# Redesigning a minibinder against NusB

The target was NusB from Acetobacter, a transcription antitermination protein. The site was a largely helical surface that mixed hydrophobic side chains with polar and charged ones, and an 88-residue minibinder met it mainly through its second and fourth helices.

Target sequence: MAVQTHTPQRPRTAARLAAVQALFQIDQNADFADEVIQQFIIYRFNAEQAQLSYEEGCVPSPDVQLFDSVVKKALLHRGRITELLKETLPETWPVERLDPVLRALFMASMGELLENSIPAPVLINEYMDIAHGFFSGDEPKLVNGVLDTITTKLQADTKGHNAD

Starting binder: MREEREELRERILEEAMRRLRKIVKEREEELSEEEIRVLGKDAVPLILIEAAAGGGRSNEDLEKAVEKVLNDDDTISLLIKMVLFFKR

The predicted pose of the binder on its target:
């Protein structure tokens, strides 16, 4: 029997995991995105039904505001994320062959990177933790390489605009 | 009657949970009852989203959504990965 007060709290990780799941579902139809977000908030994060299970220490309770932010940032930048992903993926990993979960992970992580609201090394570390938890093959190496390349491109653009 | 429709809706979701438990056992995942309960609650919004895409007005739409979600191996794998993530 788990002692509920001794279970680690990881609300930001839980929020990002939930965002990946939501983006996985939205992947089929972006016009349905608001419905997906609302269904997650109403049914998954509601204290009476979902939060009681999370609060018993099985899974950490998500940071709902972060979840909403990550999903919305990914959708706001969906077109640019798709272009950057096509440009950055190696020829051995075409976008159309990506595992749908891996594609959702890229949507979440790259959306946060493009908004530049949290330091890139912190974001990459968070999403590498998720990648290692989700995949046992070459996927984590791909995630690290793509996110590092995107970060380098974004830093180069910033330095080019900021004359030394 | 609204009350009868709600009872049928609950029975559909209870059967979905029973089927989900079987799916987890057949995949040889070692999840506790509490972890299976979390996995099932995470599945509810997916079922409701799918039902809404099909019209969302009838218990038949809900039954079809349950079937579609529970037969989608990628969705089941994701739900399991999310629960197992916190056991690491």
């Amino acid at each position: 029997m788990a002692v509920q007060t001794h279970t680690p709290q990881r609300p930001r990780t839980a929020a990002r995991l939930a965002a990946v799941q939501a983006l996985f579902q939205i992947d089929q139809n972006a016009d349905f995105a608001d419905e997906v977000i609302q269904q997650f908030i109403i049914y998954r994060f509601n204290a009476e039904q979902a939060q009681l299970s999370y609060e018993e220490g099985c899974v950490p309770s998500p940071d709902v505001q972060l979840f909403d932010s990550v999903v919305k940032k990914a959708l706001l930048h969906r077109g640019r994320i798709t272009e950057l992903l096509k440009e950055t993926l190696p020829e051995t990993w075409p976008v159309e062959r990506l595992d749908p979960v891996l594609r959702a992970l890229f949507m979440a992580s790259m959306g946060e990177l493009l908004e530049n609201s949290i330091p890139a090394p912190v974001l990459i570390n968070e999403y590498m933790d998720i990648a290692h938890g989700f995949f046992s093959g070459d996927e984590p190496k791909l995630v690290n390489g793509v996110l590092d390349t995107i970060t380098t491109k974004l830093q180069a653009d910033t330095k080019g605009h900021n004359a030394d | 009657m609204r009350e009868e429709r709600e009872e049928l809706r609950e029975r559909i979701l209870e059967e979905a949970m029973r089927r989900l438990r079987k799916i987890v056992k057949e995949r040889e995942e070692e999840l506790s009852e509490e972890e299976i309960r979390v996995l099932g609650k995470d599945a509810v919004p997916l079922i409701l989203i799918e039902a809404a895409a099909g019209g969302g007005r009838s218990n038949e739409d809900l039954e079809k959504a349950v079937e579609k979600v529970l037969n989608d191996d990628d969705t089941i794998s994701l739900l399991i990965k999310m629960v197992l993530f916190f056991k690491r």

All structures and effects on binding were computed, and none was measured. Each mutant was made from the baseline, the best design up to that point, and compared with it. Mutations always refer to the binder.

## 1. A53K/L78V

Binder A53, in a loop, only grazed target F32, while L78 on helix 4 sat against target Q21, F24, V101 and F134. Together, the mutations were predicted to leave binding about the same, and the baseline stayed.

The lysine hydrogen-bonded to target N29, while the shorter valine no longer reached target V101. A small gain may have offset a small loss.

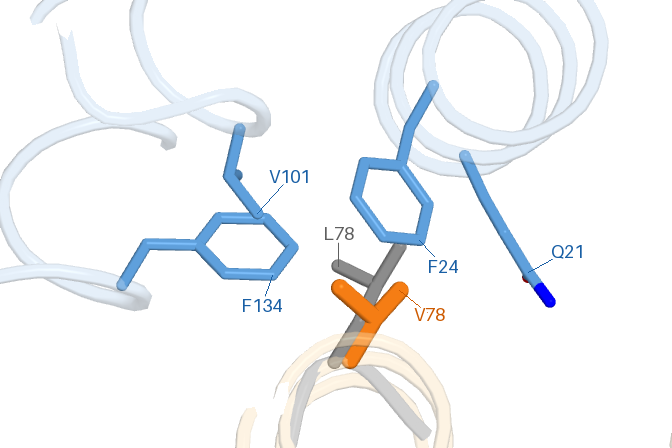
L78V beside target Q21, F24, V101 and F134, with the old side chain gray, the new one orange and target residues blue. Throughout, dashed lines are the polar contacts of just the one model drawn; the text counts only contacts that most of the models share.

## 2. K81M/F86I

On helix 4, binder K81 lay against target F134 and hydrogen-bonded to its backbone. Binder F86 touched target R10, T13, A14, L17, V59 and P60. This mutant was predicted to impair binding severely and was dropped.

No reliable bound arrangement emerged. Methionine cannot donate lysine's side-chain hydrogen bond, and isoleucine lacks a broad ring, so either loss could have mattered.

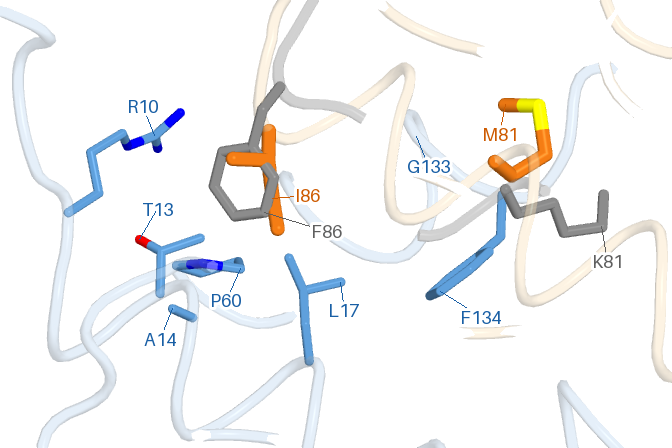
K81M and F86I with target R10, T13, L17, P60 and F134.

## 3. E34W/D42W

On helix 2, binder E34 brushed target E56 and C58, and D42 formed a salt bridge with target R44. Predicted binding was essentially unchanged, so neither tryptophan was kept.

Binder W34 rested on target E56, and W42 on target R44 and V59. The salt bridge was apparently dispensable, at least with new packing in its place.

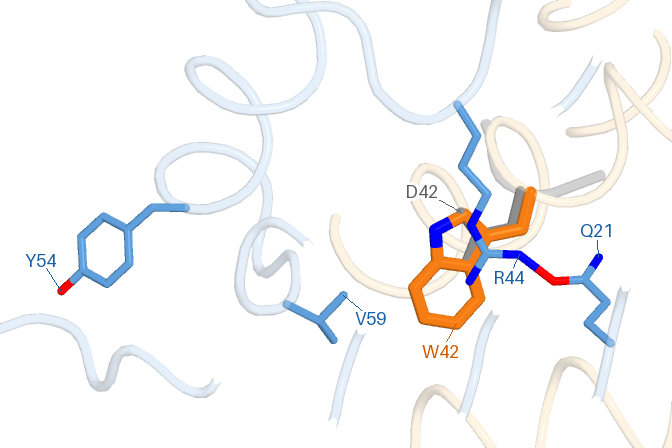
D42W among target Q21, R44, Y54 and V59.

## 4. R37K/L46T

Also on helix 2, binder R37 had no lasting contact with the target, and L46 leaned on target Q25. The pair was predicted to improve binding and became the baseline.

Binder K37 still made no steady contact, but T46 hydrogen-bonded to target Q21 and, through a backbone bond, to Q25. Binder I49 also reached target F40, and binder E50 bonded to target N29. These contacts plausibly explained the gain, though neither mutation was tested alone.

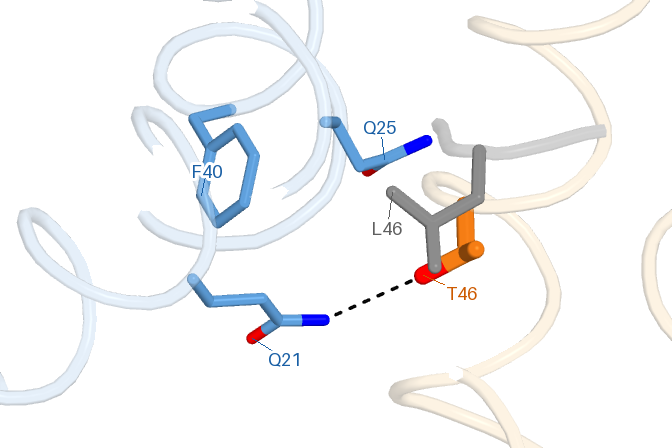
L46T next to target Q21, Q25 and F40.

## 5. K68E/L79Q

Binder K68 on helix 3 lightly touched target Q28 and N29, and L79 on helix 4 skimmed target Q21. The prediction was for impaired binding, and both mutations were discarded.

The glutamate made no steady contact, and the glutamine remained marginal. Elsewhere, binder T46 lost its hydrogen bonds, suggesting that changes at the rim could disturb contacts further in.

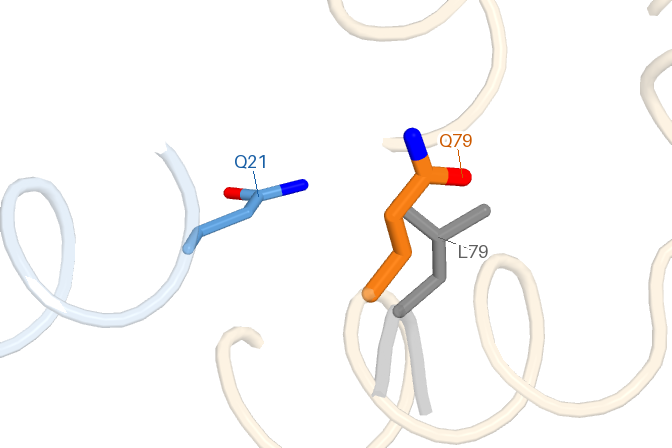
L79Q beside target Q21.

## 6. I49Y/F86D

Binder I49 on helix 2 nestled among target Q25, V36, Q39 and F40, while F86 covered target R10, T13, A14, L17 and P60. A large impairment of binding was predicted, and the baseline stood.

The tyrosine hydrogen-bonded to the target backbone at Q25 and N29 but left Q39 and F40. The aspartate held on to nothing. A small, charged group was probably a poor substitute for a ring over target L17, although the tyrosine may have shared the blame.

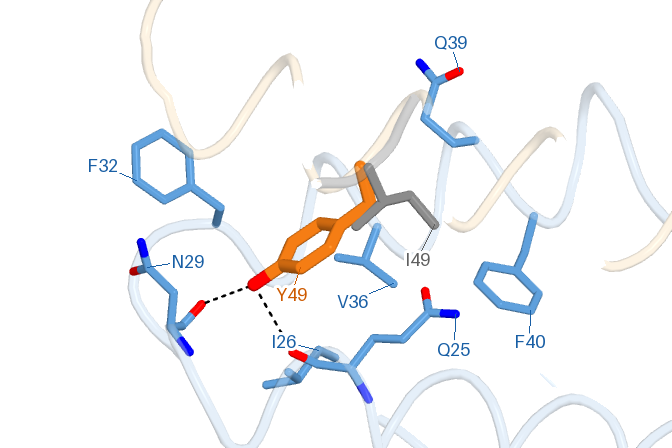
I49Y with target Q25, N29, F32, V36, Q39 and F40.

## 7. E50F/K81Y

Both original residues made hydrogen bonds, binder E50 on helix 2 to target N29 and binder K81 to the backbone of target F134. The aromatic replacements were predicted to impair binding greatly and were not kept.

The mutant could not be placed on the target with any certainty. As in mutant 2, that coincided with losing K81, which pointed to the lysine without isolating it.

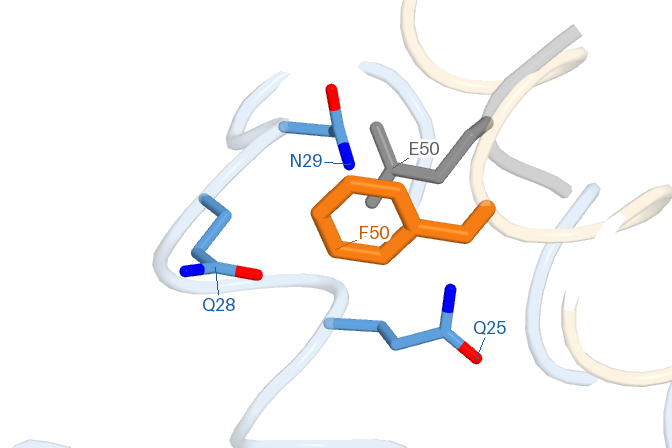
E50F near target Q25, Q28 and N29, with the mutant laid onto the earlier design's pose.

## 8. D42Q/R88L

Binder D42 formed a salt bridge with target R44. The binder's last residue, R88, formed another with target D129 and touched target G133. Neutralizing both was predicted to impair binding, so the baseline remained.

The glutamine merely grazed target Q21 and V59, and the leucine had no stable contact. Since mutant 3 had tolerated losing D42, R88 was the likelier cause, though tryptophan had supplied packing that glutamine did not.

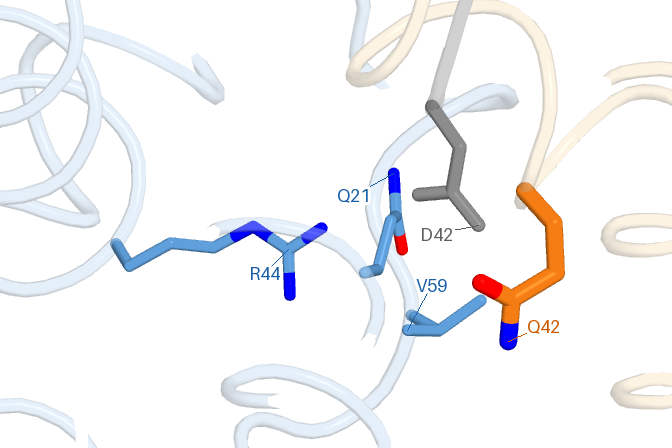
D42Q with target Q21, R44 and V59.

## 9. T46L/A53I

Binder T46 hydrogen-bonded to target Q21 and Q25, and A53 now rested on target N29 and F32. These larger, hydrophobic replacements were predicted to impair binding and were set aside.

The binder shifted on the target. Its L46 found no steady partner, its I53 only brushed target Q39, and the salt bridge from binder D42 to target R44 disappeared. The cost may have come from this rearrangement more than from either side chain itself.

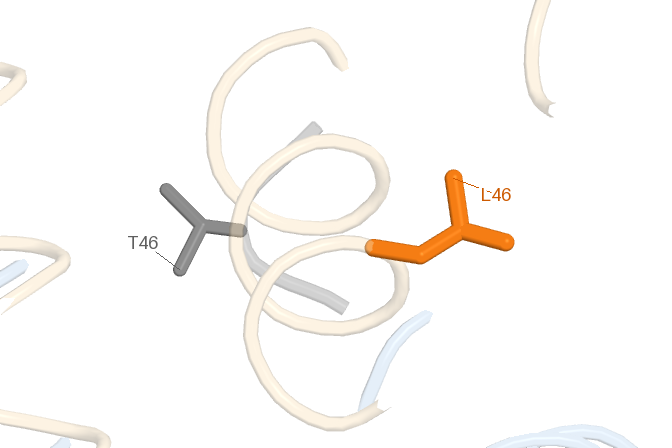
T46L, with the old binder laid onto the new pose and no target residue near enough to draw.

## 10. L48K/L78Y

Binder L48 on helix 2 lay against target Y43, and L78 occupied the patch formed by target Q21, F24, V101 and F134. For this mutant the models predicted impaired binding, and it went no further.

The lysine still touched target Y43. The tyrosine hydrogen-bonded to the backbone of target L17 but lost F24, and neighboring helix 4 contacts with target F24, P100 and F134 fell away. The ring may have been too bulky to let the helix sit as before.

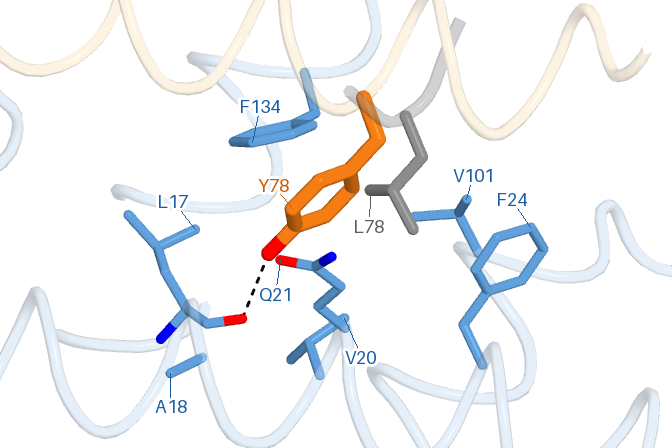
L78Y among target L17, Q21, F24, V101 and F134.

## 11. I49V/A53V

Binder I49 contacted target Q25, V36, Q39 and F40, and A53 contacted target N29 and F32. Valine at both positions was predicted to impair binding, leaving the baseline in place.

The binder moved, neither valine kept a steady contact, and binder E50 lost its bond to target N29. Position 49 may have needed isoleucine's extra reach, but the shift made the two effects hard to separate.

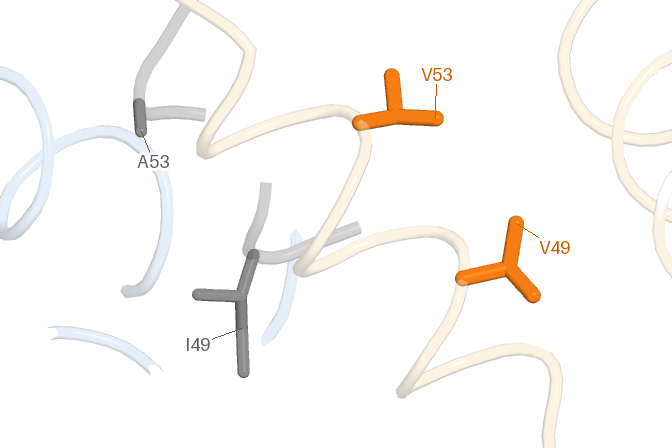
I49V and A53V, with the old binder laid onto the new pose and no target residue within drawing range.

## 12. P45K/A53I

Binder P45 on helix 2 sat against target Y43 and R44, and A53 against target N29 and F32. This combination was predicted to improve binding, and both mutations were carried forward.

The lysine lay along target R44, and the isoleucine kept alanine's partners while extending to target V36. New hydrogen bonds joined binder E50 to target Q25 and binder K68 to target N29. Removing proline may have relaxed the helix and helped isoleucine reach the hydrophobic surface it had missed in mutant 9.

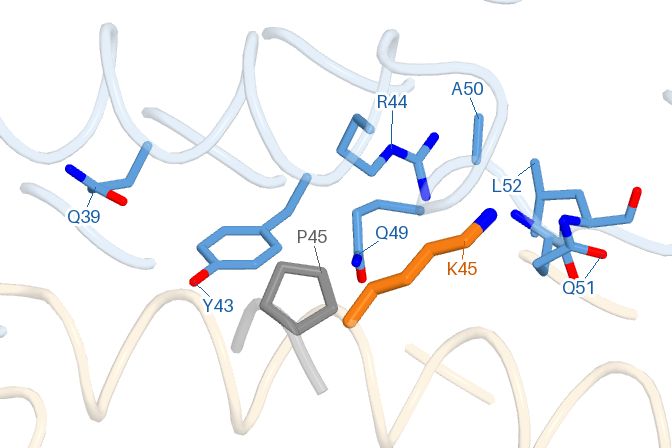
P45K near target Q39, Y43, R44 and L52.

## 13. V66A/L78F

Binder V66 on helix 3 made no regular contact with the target, whereas L78 still touched target Q21, F24, V101 and F134. Binding was predicted to be impaired, and the mutant was dropped.

The alanine stayed off the interface. The phenylalanine gained target V20 but, like tyrosine earlier, lost F24, and the hydrogen bonds from binder E50 and K68 vanished. Crowding by the ring seemed plausible, though V66A could also have loosened the binder's own fold.

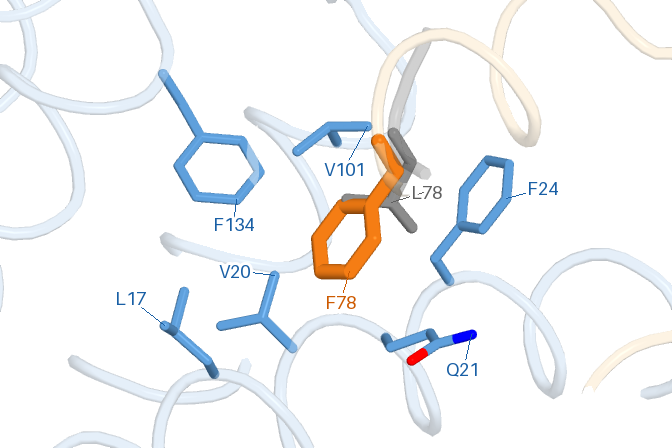
L78F with target V20, Q21, F24, V101 and F134.

## 14. T46L/E50R

Binder T46 hydrogen-bonded to target Q21, and E50 to target Q25 and N29. Improved binding was predicted, and this mutant became the baseline.

The leucine settled against target Q25. The arginine kept a hydrogen bond to Q25, lay along N29 and added a salt bridge to target D31. Its length and positive charge probably suited this polar edge, although the credit could not be divided. T46L had fared differently in mutant 9, so its value appeared to depend on its neighbors.

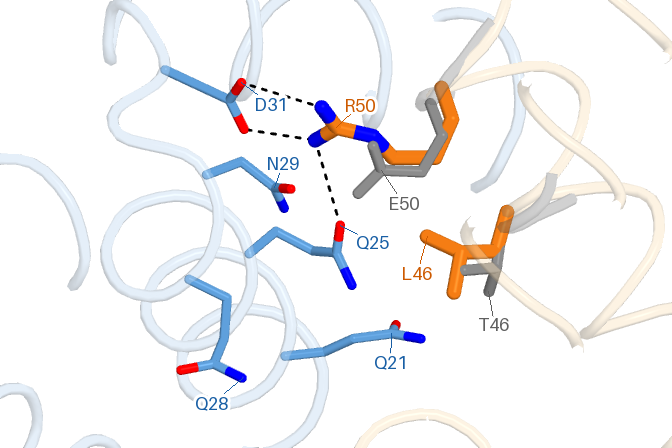
E50R and T46L with target Q21, Q25, N29 and D31.

## 15. L78F/F86L

Binder L78 retained target Q21, F24, V101 and F134, while F86 now rested only on target L17. Exchanging the two residue types was predicted to impair binding sharply, and the baseline held.

Binder F78 touched all of leucine's partners plus target L17 and V20, and L86 still met L17. However, binder D74 lost target P100, and binder M82 lost target F134. The contacts did little to explain so large a drop. Its size compared with mutant 13 hinted that the ring at 86 mattered, though the baselines differed.

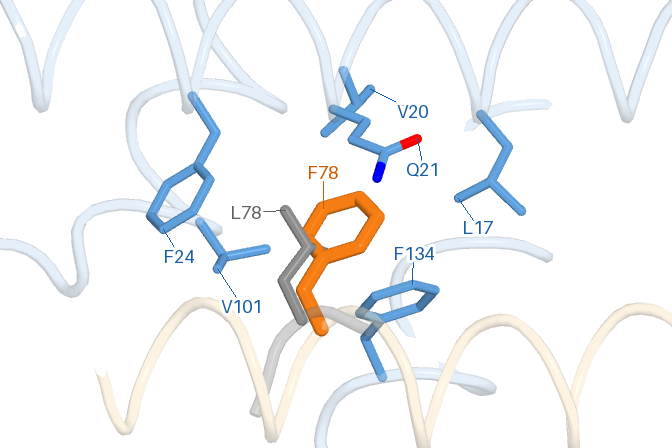
L78F surrounded by target L17, V20, Q21, F24, V101 and F134.

## 16. L48M/D74K

Binder L48 touched target Y43. Binder D74 on helix 4 touched target F24 and P100, near the like-charged D99. The mutations were predicted to impair binding substantially and were not adopted.

The lysine formed a salt bridge with target D99, but the binder shifted. The methionine left target Y43, binder L46 left target Q25, and binder I49 left target Q39 and F40. The new charge pair apparently could not make up for unseating helix 2.

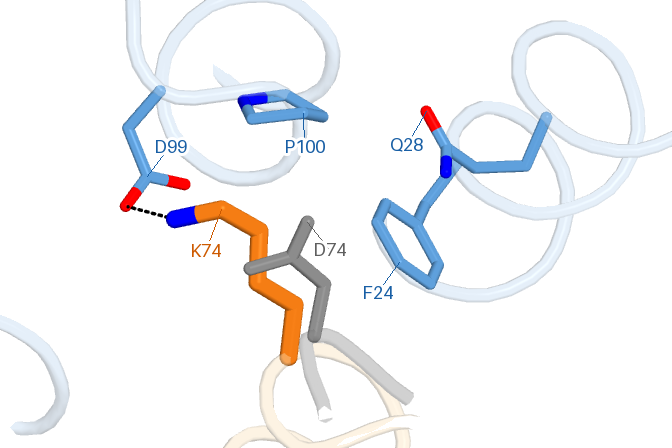
D74K beside target F24, Q28, D99 and P100.

## 17. R57K/F86Y

Binder R57, in a loop, had no persistent target contact, and F86 lay on target L17. Little change in binding was predicted, so the baseline was retained.

The lysine hydrogen-bonded to target Y43, and the tyrosine touched target L17 and P60. This was the only substitution at 86 that kept a ring, and the only one in a mutant without a large predicted loss.

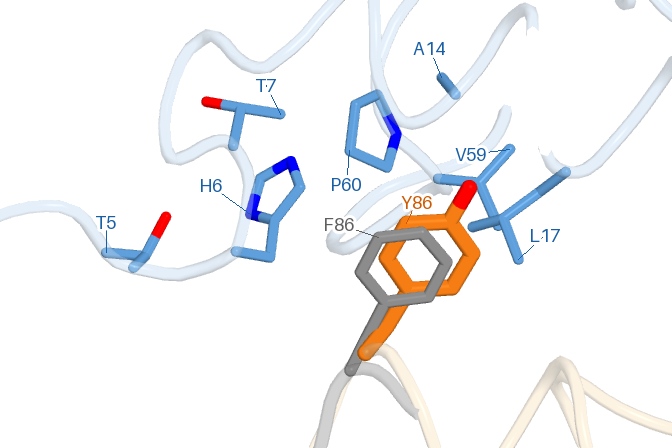
F86Y with target A14, L17, V59 and P60.

## What the predictions favored

The best design was mutant 14. It carried R37K, P45K, E50R and A53I, with position 46 back at its original leucine. It was predicted to bind far better than the starting design, through a confidently modelled interface.

Final binder: MREEREELRERILEEAMRRLRKIVKEREEELSEEEIKVLGKDAVKLILIRAAIGGGRSNEDLEKAVEKVLNDDDTISLLIKMVLFFKR

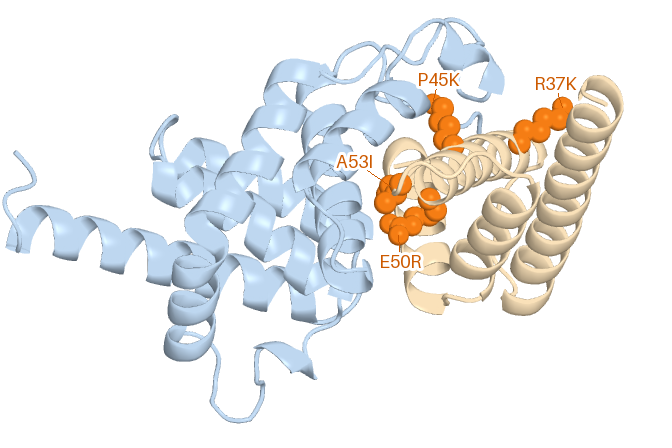
The final complex, with the target pale blue, the binder pale orange and side chains that differ from the start as orange spheres.

Because mutations came in pairs, the preferences at single positions remained inferences. On binder helix 4, the predictions favored a medium aliphatic residue at 78 against target Q21, F24, V101 and F134, and an aromatic ring at 86 over target L17. They also favored lysine at 81 for the backbone of target F134 and arginine at 88 for target D129. Binder M82 and F85, never varied, completed the hydrophobic face over target L17, I130 and F134.

Around binder helix 2, they favored leucine at 48 on target Y43 and isoleucine at 49 on target Q39, F40 and Y43. Lysine at 45 and isoleucine at 53 worked as a pair, finally resting on target Y43 and E35, respectively. Position 46 accepted leucine or threonine depending on context. The polar edge at target Q25, N29 and D31 suited long, positive side chains, namely binder R50 and, from helix 3, K68.

The predictions argued against a ring at binder position 78, a nonaromatic residue at 86, replacing K81 or R88, and gaining a hydrogen bond or salt bridge at the expense of established packing.